# Mutational analysis of an antibody Fv designed against a Streptomyces transposase

The target is a transposase from Streptomyces, possibly a single domain of it.

Target sequence: MSRRPAWLFEGARIYDPSKDCEAVVQFVGEWNDPRTHRIVPDAVFLRPEGGGAEWVVTDHQALRQADAR

Starting VH and VL, numbered sequentially along each chain: VH: EVQLLESGGGLVQPGGSLRLSCAASGFTFSEYEMSWVRQAPGKGLEWVSSILADGDYIYYADSVKGRFTISRDNSKNTLYLQMNSLRAEDTAVYYCARHGYLGTDGGNGDHVWGQGTTVTVSS VL: QAVLTQPASLSASPGASASLTCTLRSGINVDDKIIYWYQQKPGSPPQYLLRYFSDSVKQQGSGVPSRFSGSKDASANAGILLISGLQSEDEADYYCMIRHNIIWVFGGGTKLTVL

Here is the predicted structure of the unmutated complex.
């Protein structure tokens, strides 16, 4: 079982390599996907730092800490 | 000045239907998660349903699942709640709410509530 | 067991402070949750006050006075809304909320009486 890193919490700024963008965590935790009816233990909902539509990452190990500002 | 204005409430008999609307202005509606929250007379707040910005994910409270349908029309800046098979316990003020962004400055981080529209289900 | 528990009522004097608690049920750790707070006056919709995750990750609602602030008591598994310098206009119902399984879960609300 993969542990959630301490830097991955609601409100944290992170980097999503698959989108090549910095994002802010809107929710992280157990998620019952309403489209597939499967439970995702550590789903991460993200928005771009400047605003926009959310997306979900179901494998949080793909995420990285954001660069220092 | 973000504004949310609900309409479509009224008096209906059990088993009946109503469609609520929420007109949004003052923000980019298509970028925000929207919710319906209700409050029965003399009671607390109860979340009803949420829909993400592009409509990909929709969630319902167990108490309304199968009877209520949330939808949005981003071209009209309008949120909807279709309520079917209404019951007395659905009597409440229904609020439209905008979810605020985490990690943003200013008013985009605020949760915003409408004024509410009243639904009364009574024989 | 309710997901969030708030005391039904609380009284405090003008000029004093009030500490409103929002206790999460066993199995949900307050350290993992943003606690959202709303004020509702009779006959009016709720109004967003603030949210609190930590001292470095929080947000004050637009136009909400700085005398409103959030915190947590980890030993009690609770979020806290602190209102200092109480004014008569602070008399209202106060709701906490968390996102749990991404959905909104409200506390039962606390009626704050100022006098």
């Amino acid at each position: 079982m993969s542990r959630r890193p301490a830097w991955l919490f609601e409100g944290a700024r992170i980097y999503d390599p698959s989108k090549d963008c910095e994002a802010v965590v809107q929710f992280v935790g157990e998620w019952n996907d309403p489209r597939t009816h499967r439970i995702v233990p550590d789903a991460v909902f993200l928005r771009p730092e400047g605003g926009g539509a959310e997306w979900v990452v179901t494998d949080h190990q793909a995420l990285r800490q954001a660069d220092a500002r | 000045e973000v504004q949310l204005l609900e309409s479509g409430g009224g008096l209906v008999q059990p088993g009946g239907s109503l469609r609520l609307s929420c007109a949004a202005s003052g923000f980019t509606f298509s970028e925000y998660e929207m919710s319906w929250v209700r409050q029965a007379p003399g009671k607390g707040l109860e979340w009803v349903s949420s829909i993400l910005a592009d409509g990909d994910y929709i969630y319902y409270a167990d108490s309304v699942k199968g009877r209520f349908t949330i939808s949005r029309d981003n071209s009209k800046n309008t949120l909807y709640l279709q309520m079917n098979s209404l019951r007395a316990e659905d009597t409440a003020v229904y609020y439209c709410a905008r979810h605020g962004y985490l990690g943003t400055d200013g008013g985009n981080g605020d949760h915003v509530w409408g004024q509410g529209t009243t639904v009364t289900v009574s024989s | 067991q309710a997901v969030l528990t708030q005391p039904a009522s609380l009284s405090a004097s003008p000029g004093a402070s009030a500490s409103l608690t929002c206790t999460l049920r066993s199995g949900i750790n307050v350290d993992d949750k943003i606690i959202y707070w709303y004020q509702q006056k009779p006959g009016s919709p709720p109004q967003y006050l603030l949210r609190y995750f930590s001292d470095s990750v929080k947000q004050q609602g637009s136009g909400v006075p700085s005398r409103f602030s959030g915190s947590k008591d980890a030993s009690a598994n609770a979020g806290i809304l602190l209102i200092s310098g109480l004014q008569s206009e602070d008399e209202a119902d106060y709701y906490c909320m968390i996102r749990h399984n991404i959905i909104w879960v409200f506390g039962g609300g606390t009626k704050l009486t100022v006098l």

All structures and effects on binding come from a predictive model, and none is measured.

## 1. VH D56Y/Y101Q/L102M

With VH D56Y/Y101Q/L102M, predicted affinity falls below that of the starting design, which remains the current lead. In the lead, CDR-H3 Tyr101 hydrogen-bonds to target Arg47, Leu102 rests against target Glu10, Gly11 and Gln26, and CDR-H2 Asp56 grazes target Arg35. The mutant cannot be placed reliably on the target, so its contacts are unknown.

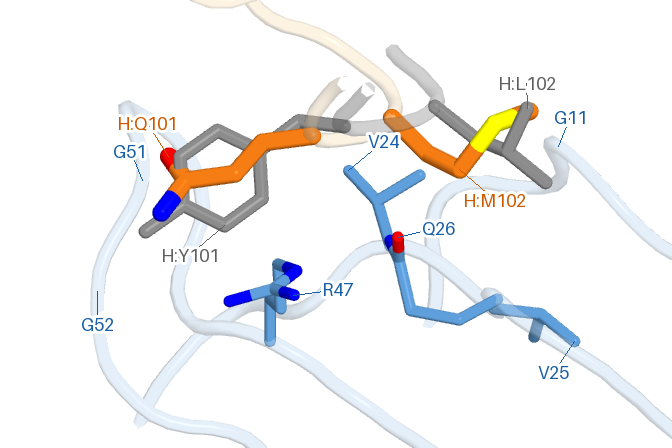
VH L102M and Y101Q, with old side chains in gray, new ones in orange and target residues, including Gly11, Gln26 and Arg47, in blue. Each close-up shows one of several predicted models, with close polar atoms joined by dashes; the text counts only contacts that most of the models share.

## 2. VL I102M

VL I102M, within CDR-L3, is predicted to favor binding, and this mutant becomes the current lead. Methionine meets the same target aromatics as isoleucine: Phe27, Trp31 and Phe45. Its flexible, unbranched side chain may fit among these rings more comfortably. Elsewhere, VH Tyr57 gains contact with target Phe45, while VH Glu31 loses a backbone hydrogen bond to target Arg47.

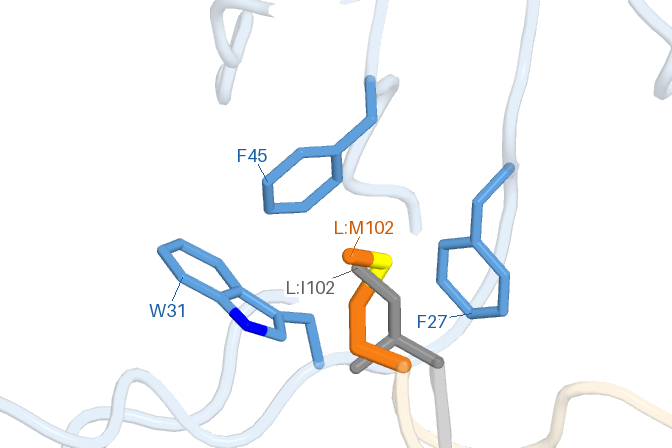
VL I102M with target Phe27, Trp31 and Phe45.

## 3. VH E31L/L52M/Y101E

The sequence containing VH E31L/L52M/Y101E is modelled to bind more loosely and is set aside. VH Leu31 restores the backbone bond to target Arg47, but VH residue 52 trades target Phe45 for Glu54, a poorer partner for a nonpolar side chain. VH Glu101 hydrogen-bonds to the backbone of target Gly50 and Gly51, giving up the tyrosine's contacts with target Gln26, Arg47 and Glu54. The lost packing may outweigh the new bonds.

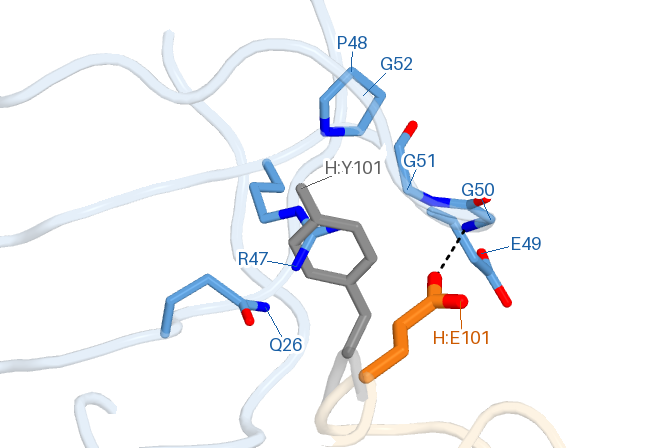
VH Y101E with target Gln26, Arg47, Gly50 and Gly51.

## 4. VL I34V/V57N/N101S

With VL I34V/V57N/N101S in place, the Fv is expected to bind far better, and all three mutations join the current lead. In CDR-L1, the smaller Val34 keeps contact with target Glu10 and adds a backbone hydrogen bond to it. In CDR-L2, Asn57 exchanges valine's contact with target Phe9 for a hydrogen bond to the Glu10 backbone. CDR-L3 Ser101, like the asparagine before it, only skims target Phe27, Glu30 and Trp31. Better polar pairing with the Glu10 loop is a plausible cause, though no single mutation can be credited.

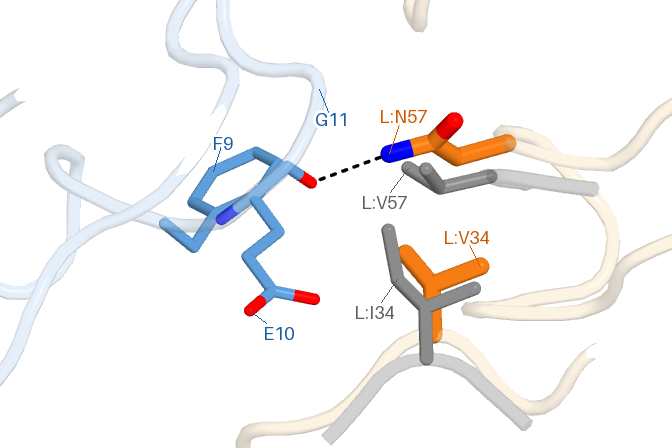
VL V57N and I34V with target Phe9, Glu10 and Gly11.

## 5. VH Y101L and VL S101H/M102I

The predicted binding outlook for VH Y101L with VL S101H/M102I is negative, and the current lead stands. VH Leu101 still lies against target Arg47, and VL His101 reaches target Glu30. However, VL Ile102 loses target Trp31, and VH Tyr57 loses target Pro34 and Arg35. The result agrees with the earlier preference for methionine at VL 102, although the other mutations may contribute.

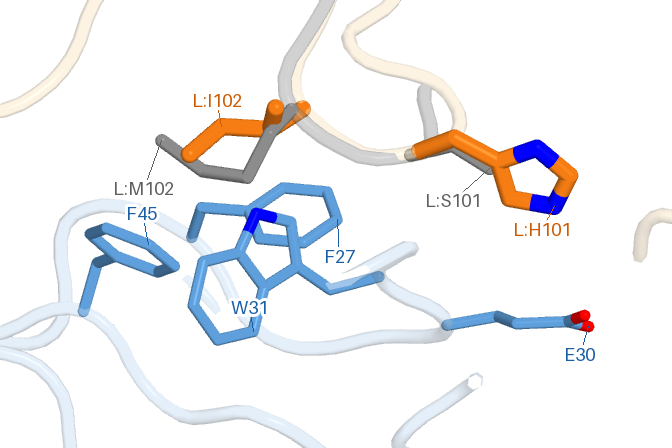
VL M102I and S101H with target Phe27, Glu30, Trp31 and Phe45.

## 6. VH A53F

With VH A53F, computed affinity drops, so alanine is kept. This CDR-H2 alanine touches target Ala53, whereas phenylalanine lies against target Glu54. VH Asp54 also loses target Ala53, and VH Tyr57 loses target Val56, suggesting that the added bulk unsettles the CDR's fit.

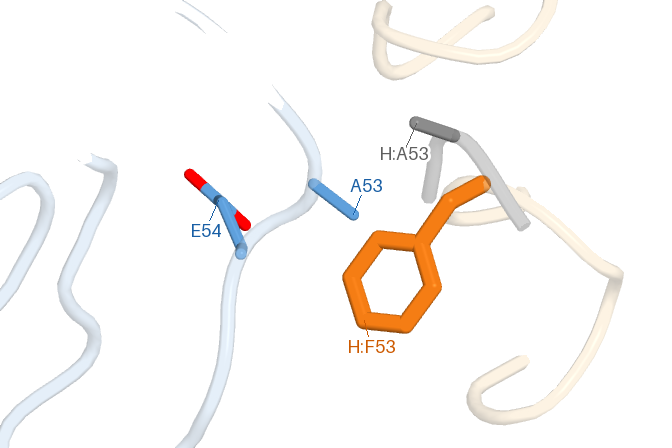
VH A53F with target Ala53 and Glu54.

## 7. VH L52I/Y57F and VL R99G

VH L52I/Y57F with VL R99G is predicted to strongly disfavor binding and is not retained. In the current lead, VH Leu52 contacts target Phe45, VL Arg99 contacts target Phe27, and VH Tyr57 spans target Trp31, Pro34, Arg35, Phe45 and Val56. Altered branching, a lost hydroxyl and a deleted side chain thus all affect one aromatic surface. No dependable complex emerges to show which matters most.

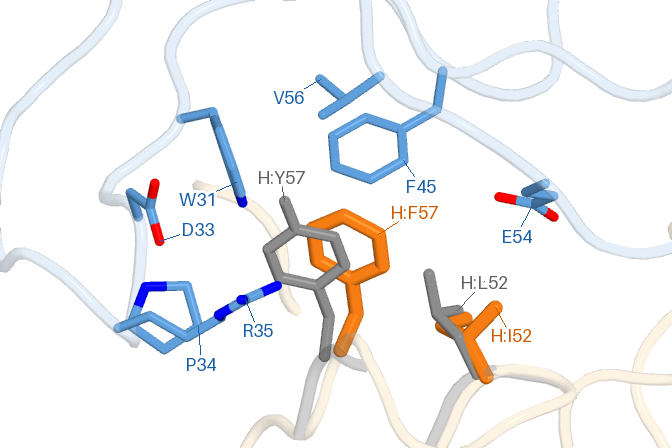
VH Y57F and L52I, overlaid on the lead's pose, with target Trp31, Pro34, Arg35 and Phe45.

## 8. VH Y59R/L102I and VL D32E

The mutant containing VH Y59R/L102I and VL D32E is modelled to bind much more loosely and is dropped. VH Tyr59 hydrogen-bonds to target Trp31 and touches Pro34, whereas arginine finds no stable partner. VH Ile102 keeps target Gly11 and Gln26 but loses Glu10, and VL residue 32 stays peripheral. Packing also disappears between VL Val34 and target Glu10, and between VL Arg99 and target Phe27, so the penalty may be cumulative.

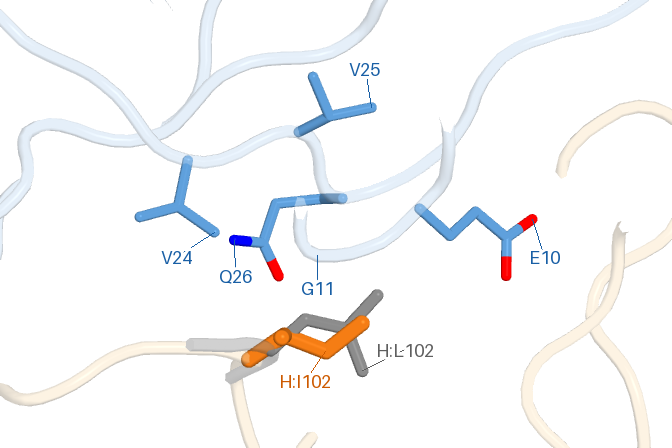
VH L102I with target Glu10, Gly11 and Gln26.

## 9. VH Y57N/L102G and VL R99T

With VH Y57N/L102G and VL R99T in place, the Fv is expected to bind far worse, and the current lead is unchanged. The mutations remove the ring beside target Trp31 and Pro34, the leucine beside target Gly11 and Gln26, and the arginine against target Phe27. The mutant's placement is uncertain, perhaps because so much packing surface is lost at once.

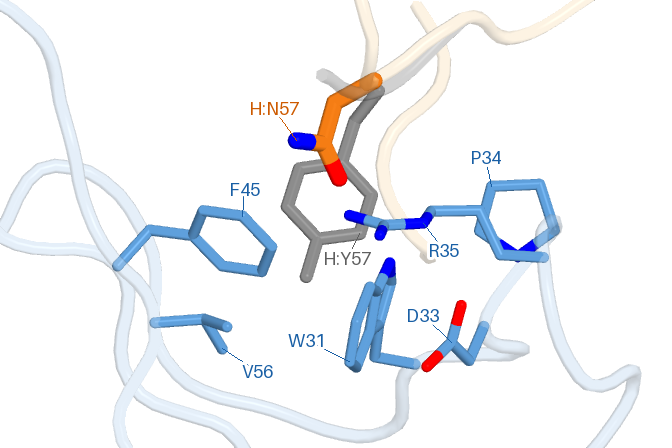
VH Y57N, overlaid on the lead's pose, with target Trp31, Pro34, Arg35, Phe45 and Val56.

## 10. VH L102G

For VH L102G alone, the predicted outlook is strongly negative, and leucine stays. Leucine fits against target Glu10, Gly11 and Gln26 while its backbone hydrogen-bonds to Gln26. Glycine offers only a backbone bond to target Arg47, and new hydrogen bonds from VH Glu33 and VH Ala53 do not compensate. Leucine probably anchors CDR-H3, whereas glycine may leave a gap and a more mobile loop.

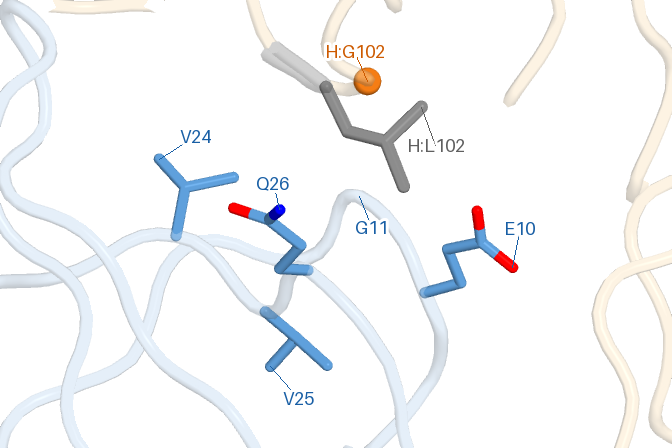
VH L102G with target Glu10, Gly11, Val24, Val25 and Gln26.

## 11. VH E31N/E33R/I58Y

With VH E31N/E33R/I58Y, predicted affinity falls sharply, and the mutant is discarded. In CDR-H1, Arg33 replaces a like-charge pairing with target Glu54 by a salt bridge, and Asn31 keeps contact with target Gly52. VH residue 58 still only brushes target Pro34. VH Asp54 loses target Ala53 and VH Tyr57 loses target Phe45, but other contacts form, so the size of the decline is unexplained.

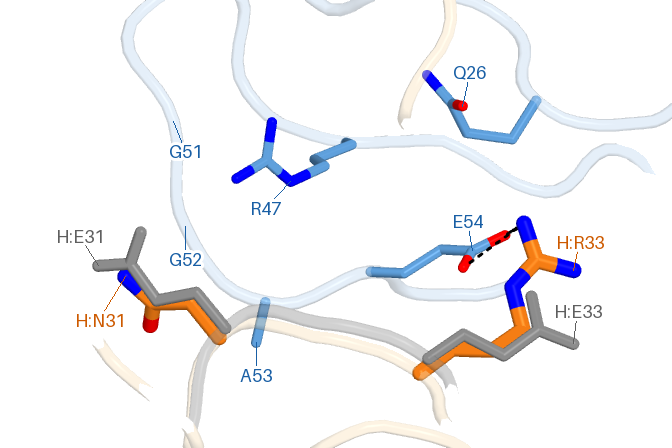
VH E31N and E33R with target Arg47, Gly52 and Glu54.

## 12. VL V34K

VL V34K, within CDR-L1, is computed to disfavor binding markedly, so valine is retained. Lysine forms a salt bridge with target Glu10 but forfeits valine's packing and backbone hydrogen bond there. Another salt bridge appears between VH Glu31 and target Arg47. A close fit to the Glu10 loop seems to matter more than charge pairing by a long, flexible side chain.

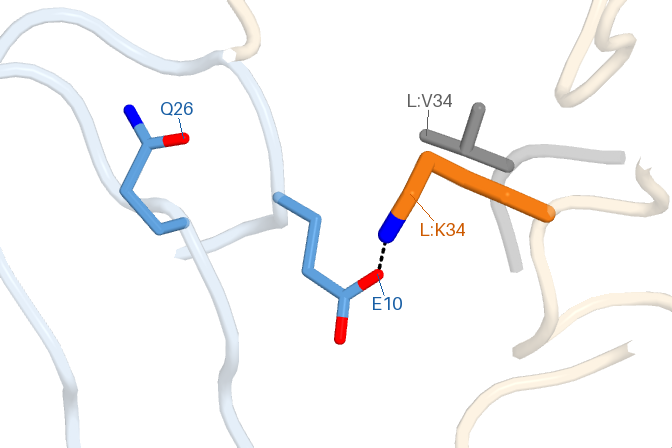
VL V34K with target Glu10 and Gln26.

## 13. VH E31Q/A53W and VL D32K

The sequence containing VH E31Q/A53W and VL D32K is predicted to bind less tightly and is not carried forward. VH Trp53 keeps target Ala53 and adds packing and a hydrogen bond at target Glu54. VH Gln31 retains only faint contact with target Gly52, and VL Lys32 stays marginal to target Glu10. As with A53F, VH Asp54 and Tyr57 lose contacts, again suggesting that a large ring here disturbs its neighbours.

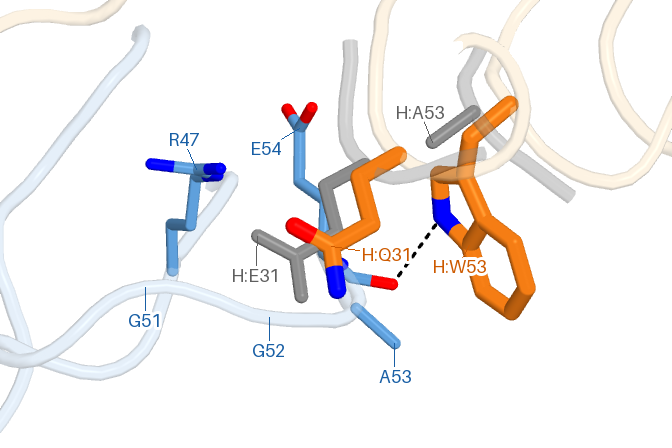
VH A53W and E31Q with target Arg47, Gly52, Ala53 and Glu54.

## 14. VL D32R/K33L/M102W

With VL D32R/K33L/M102W in place, modelled binding is far worse, and the current lead holds. VL residues 32 and 33 hardly reach the target before or after. VL Trp102 meets the same aromatics as methionine, but VH Tyr57 loses target Phe45 and VH Asp54 loses target Ala53. The rigid indole may crowd the site, although the charge changes in CDR-L1 could also matter.

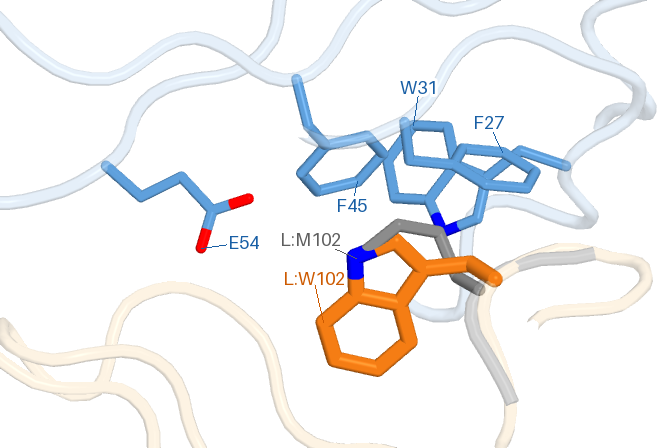
VL M102W with target Phe27, Trp31, Phe45 and Glu54.

## 15. VH Y59L

The predicted binding outlook for VH Y59L is roughly neutral, and the current lead keeps tyrosine. Leucine gives up the hydrogen bond to target Trp31 and the contact with target Pro34. Those interactions may be dispensable, or offset by new hydrogen bonds from VH Ala53 to target Glu54 and from VH Tyr101 to target Gly52.

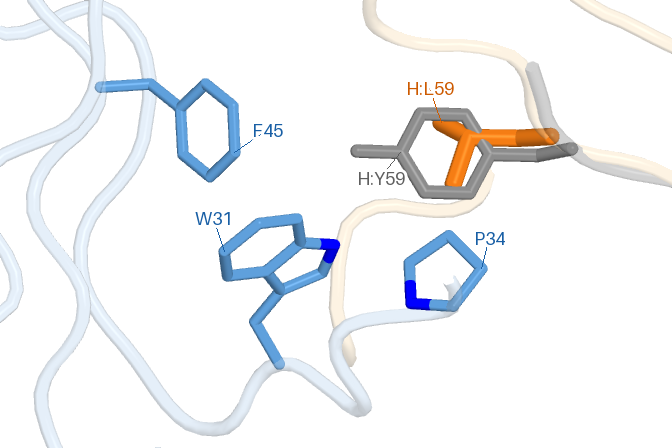
VH Y59L with target Trp31, Pro34 and Phe45.

## 16. VL S101P

With VL S101P, computed affinity falls steeply, and serine is kept. Neither residue makes much contact with the target, yet VL Arg99 loses target Phe27, VH Tyr57 loses target Phe45, and VH Asp54 loses target Ala53. Proline restricts the backbone and lacks an amide hydrogen, so it may act indirectly by reshaping CDR-L3.

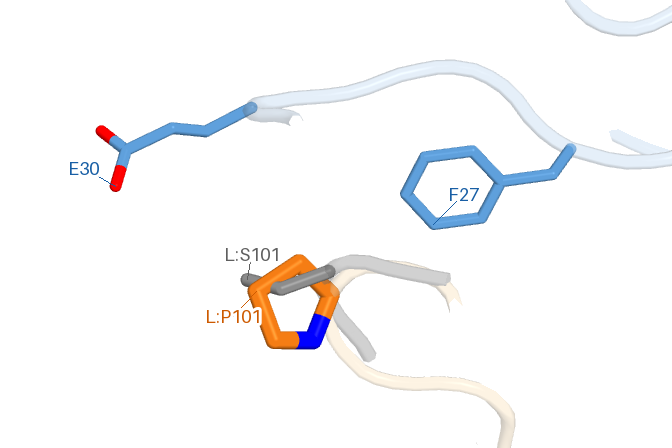
VL S101P with target Phe27 and Glu30.

## 17. VH Y101S and VL V34H/M102Y

VH Y101S with VL V34H/M102Y is predicted to disfavor binding heavily and is not adopted. Each new side chain keeps its predecessor's partners and makes a hydrogen bond: VH Ser101 to target Arg47, VL His34 to the target Glu10 backbone, and VL Tyr102 to target Glu54. However, the bond from the VL 34 backbone disappears, and VL Phe53 loses target Phe9. These contacts only partly explain so large a decline.

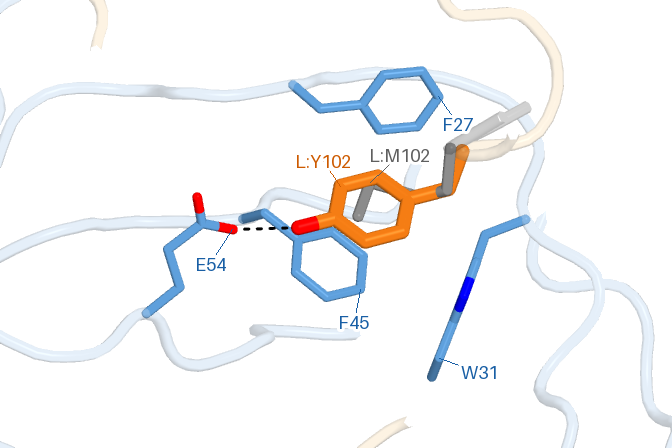
VL M102Y with target Phe27, Trp31, Phe45 and Glu54.

## Final design

The best design is mutant 4, which carries VL I34V/V57N/N101S/I102M with an unchanged VH. It has a confidently modelled interface and is predicted to bind far better than the starting Fv.

Final sequence: VH: EVQLLESGGGLVQPGGSLRLSCAASGFTFSEYEMSWVRQAPGKGLEWVSSILADGDYIYYADSVKGRFTISRDNSKNTLYLQMNSLRAEDTAVYYCARHGYLGTDGGNGDHVWGQGTTVTVSS VL: QAVLTQPASLSASPGASASLTCTLRSGINVDDKVIYWYQQKPGSPPQYLLRYFSDSNKQQGSGVPSRFSGSKDASANAGILLISGLQSEDEADYYCMIRHSMIWVFGGGTKLTVL

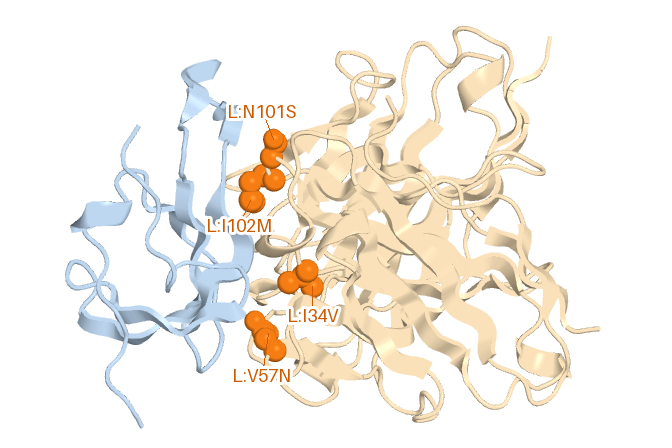
The final complex, with the target in pale blue, the Fv in pale orange and side chains that differ from the start as orange spheres.

## What this target wants from a binder

The predictions favor close nonpolar contact with target Phe27, Trp31 and Phe45. A flexible methionine at VL 102 suits this surface better than isoleucine, and VH Leu52, VH Tyr57 and VL Arg99 cover it too, though they are never varied alone. The hydrogen bond from nearby VH Tyr59 appears replaceable.

Around target Glu10 and Gln26, the predictions favor leucine at VH 102 as an anchor. They also favor a compact valine at VL 34 together with a hydrogen-bonding asparagine at VL 57, a pair introduced alongside VL Ser101. Near target Arg47 to Glu54, they favor a small alanine at VH 53. Tyrosine at VH 101 also seems worth keeping, although all its replacements come with other mutations.

The predictions disfavor glycine at VH 102, proline at VL 101, lysine at VL 34 and large rings at VH 53, as well as combinations that place an aromatic residue at VL 102. New salt bridges to target Glu10 or Glu54 bring no net predicted gain in these mutants, so preserving packing and loop shape appears more useful than adding complementary charge.